The target is FAD assembly factor SdhE.

Target sequence: MVEQTELNRLFWHSRRGMLELDVLLVPFTQEVYPTLNETDRELYVRLLSCEDQDMFGWFMERTESEDPELQRMVRIILDRVQPK

Starting nanobody binder, numbered sequentially along its chain: QVQLVESGGGLVQAGGSLRLSCAASGSDHNFALMGWYRQAPGKQRELVAAIFVFGFRSYADSVKGRFTISRGNAKNTVYLQMNSLSVEDTAVYYCAAREPGPGGDISSEDTWSYWGQGTQVTVSS

All structures and binding outcomes here are computer predictions, not measurements.

## Trial 1: Arg98Ala

Problem: Is the binder mutation Arg98Ala predicted to be affinity-enhancing, affinity-reducing or affinity-neutral?

Solution: Affinity-reducing, by prediction. Arg98, in the binder's CDR3 loop, lies against target Leu19 and forms a salt bridge with target Glu20. Alanine has neither the reach nor the charge, which probably explains the loss, although the mutant cannot be placed reliably on the target. The starting design remains the parent sequence.

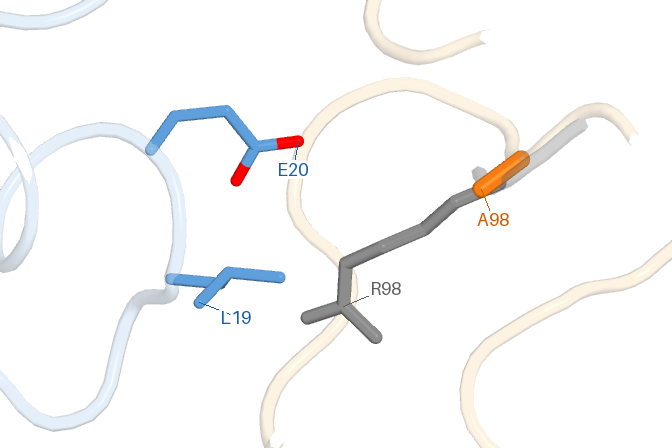
Arg98Ala beside target Leu19 and Glu20, with the old side chain gray, the new one orange and target residues blue. Only one of the repeated predictions is pictured each time, with dashes for its possible hydrogen bonds; the text counts only contacts that most of the models share.

## Trial 2: His29Glu and Phe56Leu

Problem: Relative to the parent sequence, would His29Glu with Phe56Leu be expected to raise or lower binding?

Solution: Raise it, by a large predicted margin. In CDR1, His29 only grazes target Arg62, whereas Glu29 rests against it and forms a salt bridge. In CDR2, Leu56 keeps the phenylalanine's contact with target Val23 and adds target Val81. Binder Gly103 also gains a backbone hydrogen bond with target Leu19. Charge pairing and hydrophobic fit may each help, but their shares cannot be separated. Both mutations carry forward.

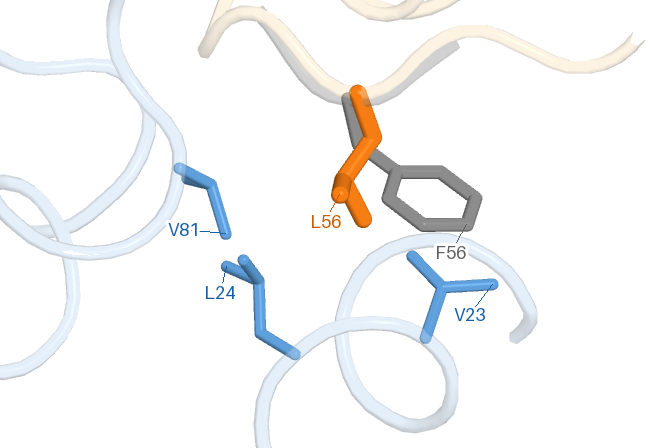
Phe56Leu with target Val23, Leu24 and Val81.

## Trial 3: Phe54Trp

Problem: Is it true that Phe54Trp would leave predicted binding unaffected?

Solution: No, predicted binding rises. In CDR2, Phe54 touches target Val23, Leu24 and Leu78. Tryptophan gives up Val23, keeps the others and reaches target Glu20, Phe59, Met60, Val81 and Gln82, with a hydrogen bond to the Phe59 backbone. Its larger ring system, which carries an NH donor, seems to fill this mostly hydrophobic site better, even though binder Phe52 loses contact with target Glu20. Trp54 joins the parent sequence.

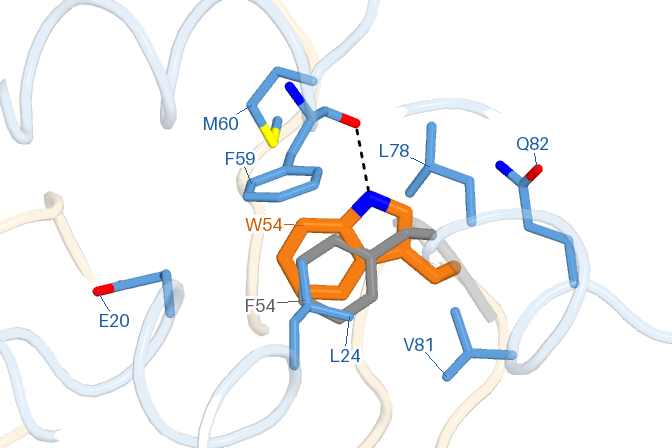
Phe54Trp among target Glu20, Leu24, Phe59, Met60, Leu78, Val81 and Gln82.

## Trial 4: Glu29Gln and Trp54His

Problem: Could you assess whether Glu29Gln with Trp54His makes a better or a worse predicted binder?

Solution: A far worse binder, as modelled. Gln29 hydrogen-bonds to target Arg62 but lacks the salt bridge. His54 retains target Leu24 and Met60 and makes hydrogen bonds with Glu20 and Gln82, yet loses Phe59, Leu78 and Val81. Binder Ala32, Arg98 and Gly103 also shed contacts. The missing charge and the smaller, more polar ring could both contribute. Neither mutation is kept.

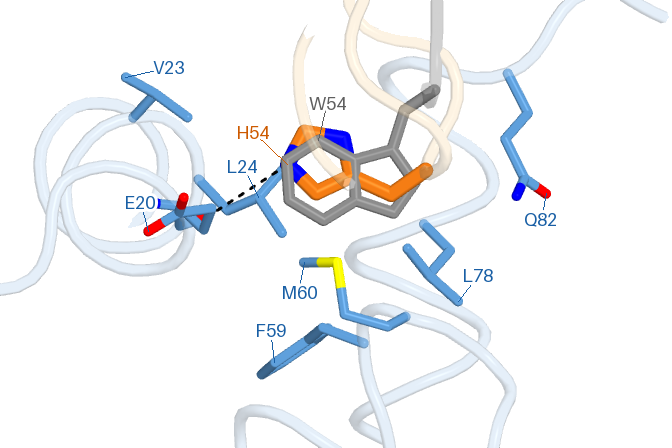
Trp54His among target Glu20, Val23, Leu24, Phe59, Met60, Leu78 and Gln82.

## Trial 5: Gly103Arg

Problem: What does Gly103Arg do to predicted binding?

Solution: It impairs predicted binding. In CDR3, Gly103 hydrogen-bonds backbone to backbone with target Gly17 and Leu19. Arginine keeps the Gly17 bond and leans on that residue, but loses the Leu19 bond and brings positive charge near target Arg15. Binder Arg98 also stops packing against target Glu20. Repulsion and the loss of glycine's backbone freedom are plausible causes. The parent sequence stands.

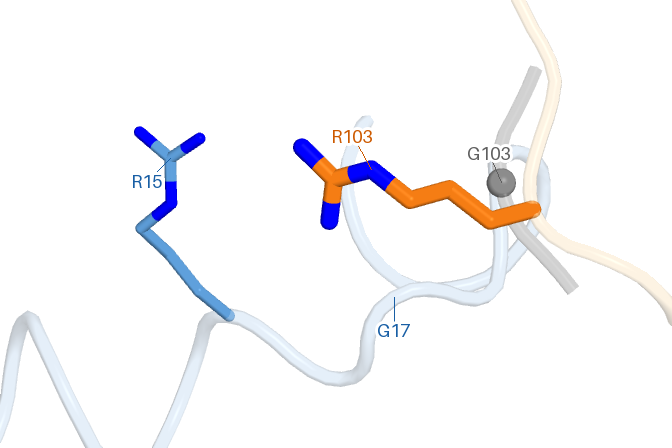
Gly103Arg with target Arg15 and Gly17.

## Trial 6: Gly103Thr and Asp105Leu

Problem: How would you categorise Gly103Thr with Asp105Leu: enhancing, reducing or neutral for predicted affinity?

Solution: Predicted affinity is reduced. Thr103 hydrogen-bonds with target Gly17, Met18, Leu19 and Asp22, and binder Gly101 gains bonds to target Leu19 and Glu20. However, binder Ala32, Phe52 and Arg98 lose packing against target Phe56, Leu19 and Glu20, respectively, and Leu105 lacks the aspartate's faint touch on Leu19. The new hydrogen bonds may come at the expense of fit elsewhere. Both mutations are dropped.

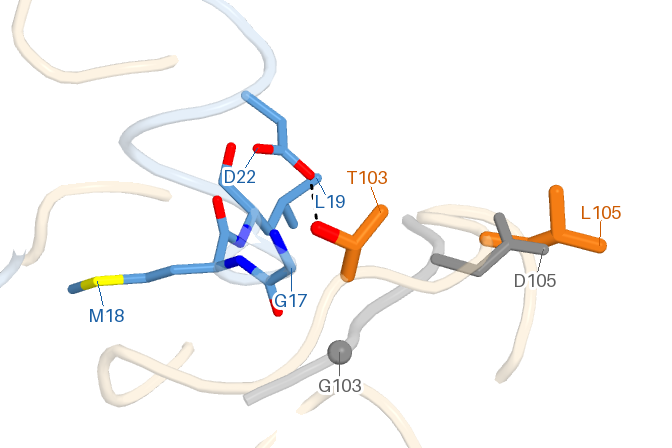
Gly103Thr and Asp105Leu with target Gly17, Met18, Leu19 and Asp22.

## Trial 7: Asp105Arg

Problem: Compared with the parent sequence, would Asp105Arg be expected to raise or lower binding?

Solution: Neither; predicted binding stays about the same. Aspartate and arginine alike merely brush target Leu19, so this CDR3 position seems too peripheral for a charge reversal to matter. The parent sequence keeps Asp105.

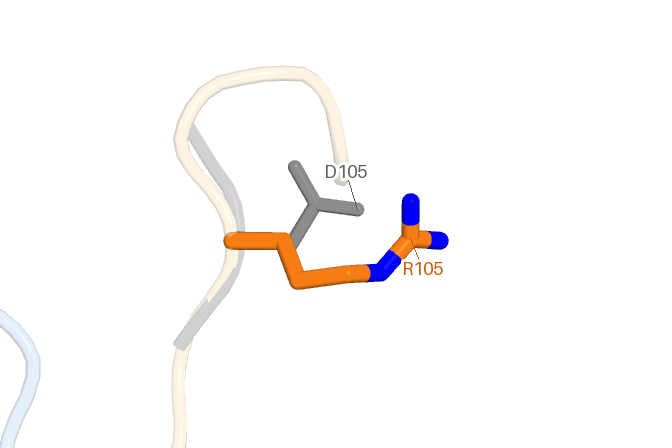
Asp105Arg, with no target residue near enough to be drawn.

## Trial 8: Pro100Leu and Gly103Leu

Problem: Is it true that Pro100Leu with Gly103Leu would leave predicted binding unaffected?

Solution: No, predicted binding drops sharply. In the parent sequence, Pro100 rests on target Phe56 while Gly103 bonds to the target backbone. The mutant has no dependable modelled position, so its contacts cannot explain the result. Replacing a rigid proline and a flexible glycine may reshape CDR3. Neither leucine is retained.

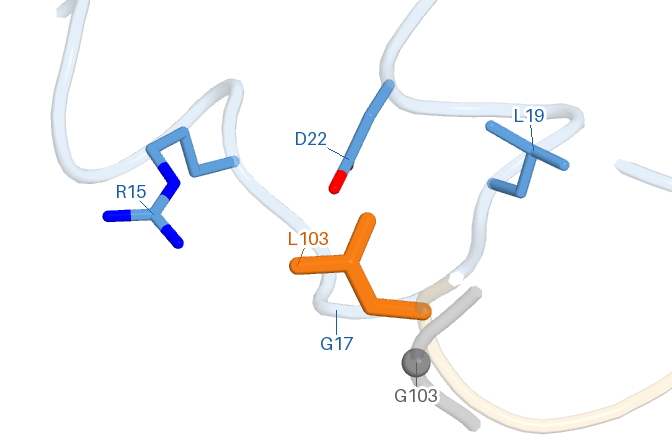
Gly103Leu with target Arg15, Gly17, Leu19 and Asp22.

## Trial 9: Gly101Asp

Problem: Could you judge whether Gly101Asp gives a better or a worse predicted binder?

Solution: A worse binder is predicted. Gly101 in CDR3 skims target Gly17, Met18, Leu19 and Glu20, while aspartate skims only Met18. Such light contacts do not settle the cause, though an acidic side chain may be unwelcome near target Glu20. Glycine stays.

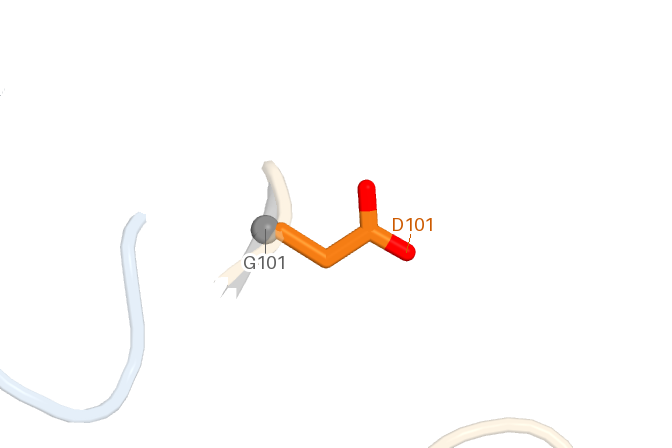
Gly101Asp, with no target residue close enough to appear.

## Trial 10: Asp105Asn and Thr111Val

Problem: What do Asp105Asn and Thr111Val together do to modelled binding?

Solution: They weaken modelled binding. Both original CDR3 residues lightly touch target Leu19, and neither replacement holds a stable target contact. One mutation removes a charge and the other a hydroxyl, but the small contact changes do not explain the decline. The parent sequence is unchanged.

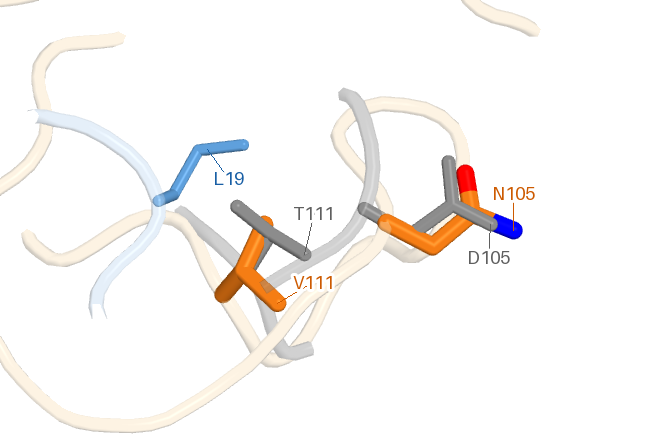
Asp105Asn and Thr111Val with target Leu19.

## Trial 11: Arg98Ala

Problem: With Glu29, Trp54 and Leu56 now in the binder, is Arg98Ala predicted to be affinity-enhancing, affinity-reducing or affinity-neutral?

Solution: Strongly affinity-reducing, by prediction. Alanine loses the salt bridge to target Glu20, which it now scarcely reaches, and the packing against target Leu19. Binder Gly103 also loses its backbone bond to Leu19. Binder Ala32 gains contact with Glu20, but a methyl group is presumably no substitute for a positive charge. Arg98 stays.

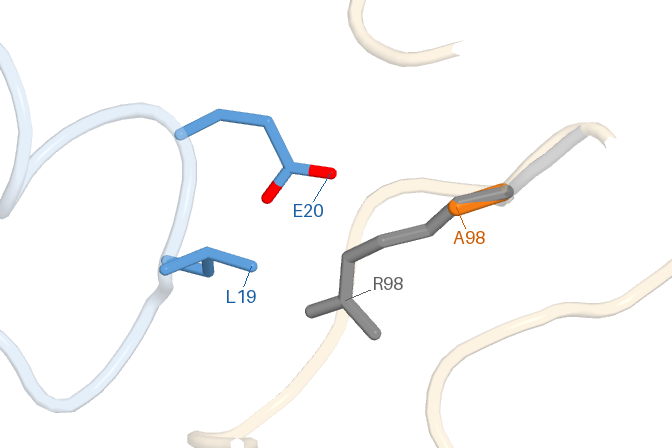
Arg98Ala with target Leu19 and Glu20.

## Trial 12: Ala32Val

Problem: Relative to the parent sequence, should Ala32Val raise or lower expected binding?

Solution: Lower it, the prediction says. Ala32 in CDR1 sits against target Phe56 and Met60. Valine keeps Met60 but trades Phe56 for target Glu20, and the backbone of binder Asn30 loses its hydrogen bond to target Arg62. The branched side chain may be bulky enough to shift CDR1. Alanine is retained.

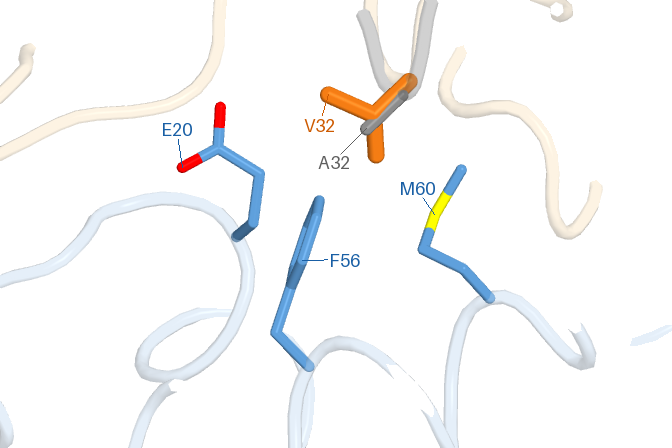
Ala32Val with target Glu20, Phe56 and Met60.

## Trial 13: Leu56His and Ile106Val

Problem: Would Leu56His with Ile106Val leave computed binding unaffected?

Solution: No, computed binding falls steeply. Binder His56 keeps target Val23 but loses Val81, and the shorter Val106 in CDR3 hardly reaches target Leu19, where isoleucine packs. Binder Trp54 loses target Phe59, including the hydrogen bond, and Leu78, while binder Phe52 regains target Glu20. Poorer hydrophobic coverage is a likely cause, though neither mutation can be singled out. Both are discarded.

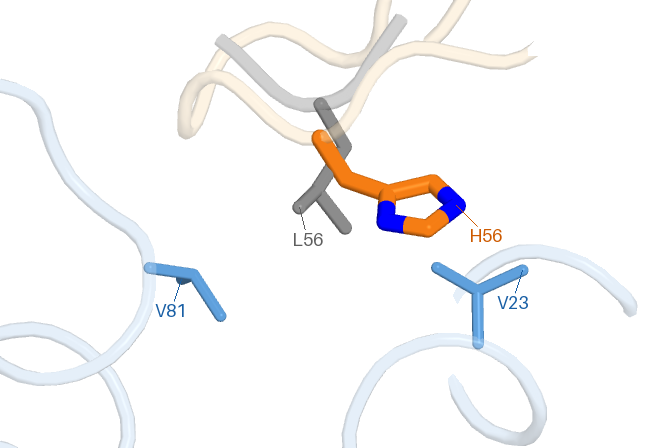
Leu56His with target Val23 and Val81.

## Trial 14: Pro100Asn

Problem: Could you assess whether Pro100Asn makes a better or a worse modelled binder?

Solution: A much worse binder is expected. Asparagine preserves proline's contact with target Phe56 and adds target Met18, so the losses lie elsewhere. Binder Phe52 leaves target Leu19, and binder Trp54 loses its hydrogen bond to target Phe59 and its packing against Gln82. Proline's ring may hold CDR3 in a shape that also lets CDR2 seat well. Pro100 remains.

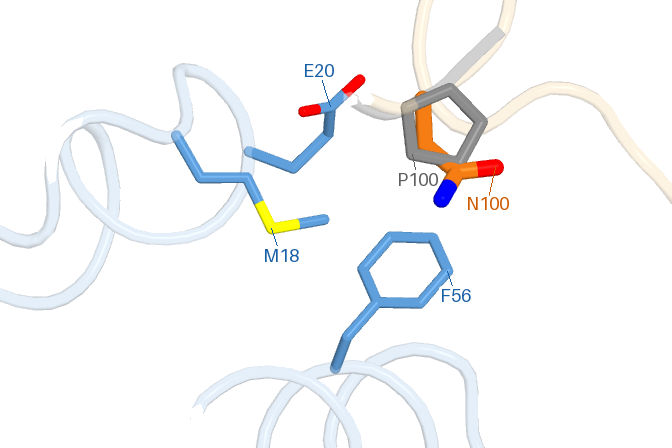
Pro100Asn with target Met18, Glu20 and Phe56.

## Trial 15: Trp54Phe and Arg98Ala

Problem: How does Trp54Phe with Arg98Ala affect predicted binding?

Solution: The pair greatly impairs predicted binding. Phe54 returns to the narrower patch of target Val23, Leu24 and Leu78, without the Phe59 hydrogen bond, and Ala98 has no lasting hold on target Leu19 or Glu20. Binder Ala32 and Phe52 pick up Glu20, while binder Gly103 loses its Leu19 bond. Trials 3 and 11 suggest that both mutations contribute. Neither carries forward.

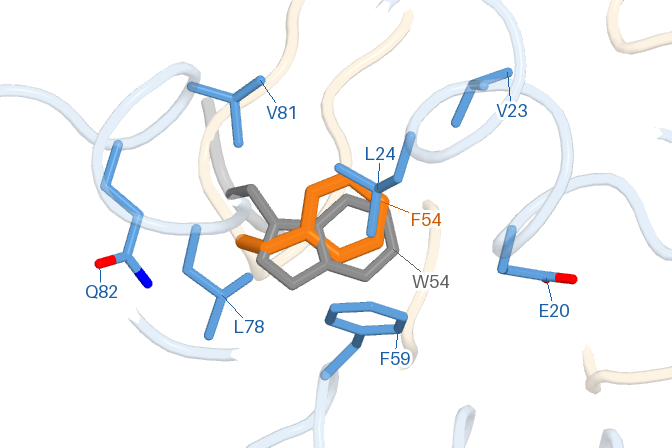
Trp54Phe among target Glu20, Val23, Leu24, Phe59, Leu78, Val81 and Gln82.

## Trial 16: Arg57Glu and Arg98Ala

Problem: How would you categorise Arg57Glu with Arg98Ala: enhancing, reducing or neutral for predicted affinity?

Solution: Predicted affinity is greatly reduced. Position 57 in CDR2 makes no consistent target contact with either charge. Ala98 again forfeits the packing against target Leu19 and the salt bridge to target Glu20, which binder Ala32 now touches. Arg98Ala alone causes a large drop in trial 11, so it could account for this one. The parent sequence stands.

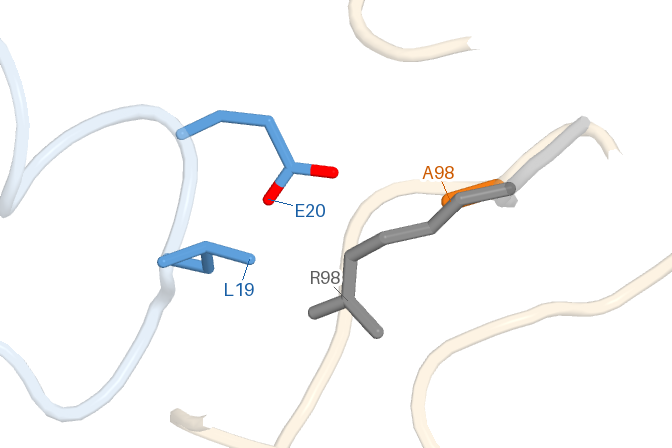
Arg98Ala beside target Leu19 and Glu20.

## What SdhE wants from a binder

The best design comes from trial 3 and carries His29Glu, Phe54Trp and Phe56Leu. It is predicted to bind far better than the starting design, with moderate confidence in the modelled interface.

Final sequence: QVQLVESGGGLVQAGGSLRLSCAASGSDENFALMGWYRQAPGKQRELVAAIFVWGLRSYADSVKGRFTISRGNAKNTVYLQMNSLSVEDTAVYYCAAREPGPGGDISSEDTWSYWGQGTQVTVSS

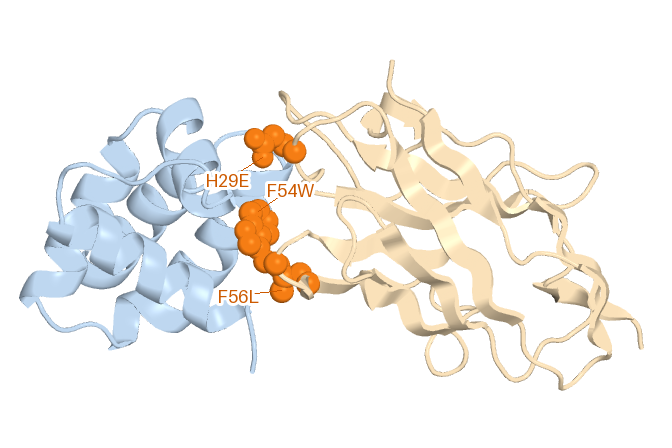
The whole final complex, with the target pale blue, the binder pale orange and the side chains changed by His29Glu, Phe54Trp and Phe56Leu as orange spheres.

The predictions favor tryptophan at binder position 54, spanning the target's hydrophobic helical surface and hydrogen-bonding to its Phe59 backbone, and arginine at 98, pairing with target Glu20. They also favor a rigid proline at 100 and a small alanine at 32 against target Phe56, with glycines at 101 and 103 beside the target stretch from Gly17 to Glu20.

Paired mutations give less direct support for an acidic residue at binder position 29 facing target Arg62, leucine at 56 against target Val23 and Val81, and isoleucine at 106 against target Leu19. Binder Asn30, Phe52 and Val53 also make contacts but are untested.

The predictions argue against a smaller ring at 54, alanine at 98, added bulk at 32 and replacement of Pro100, Gly101 or Gly103, even when a substitute offers new local contacts.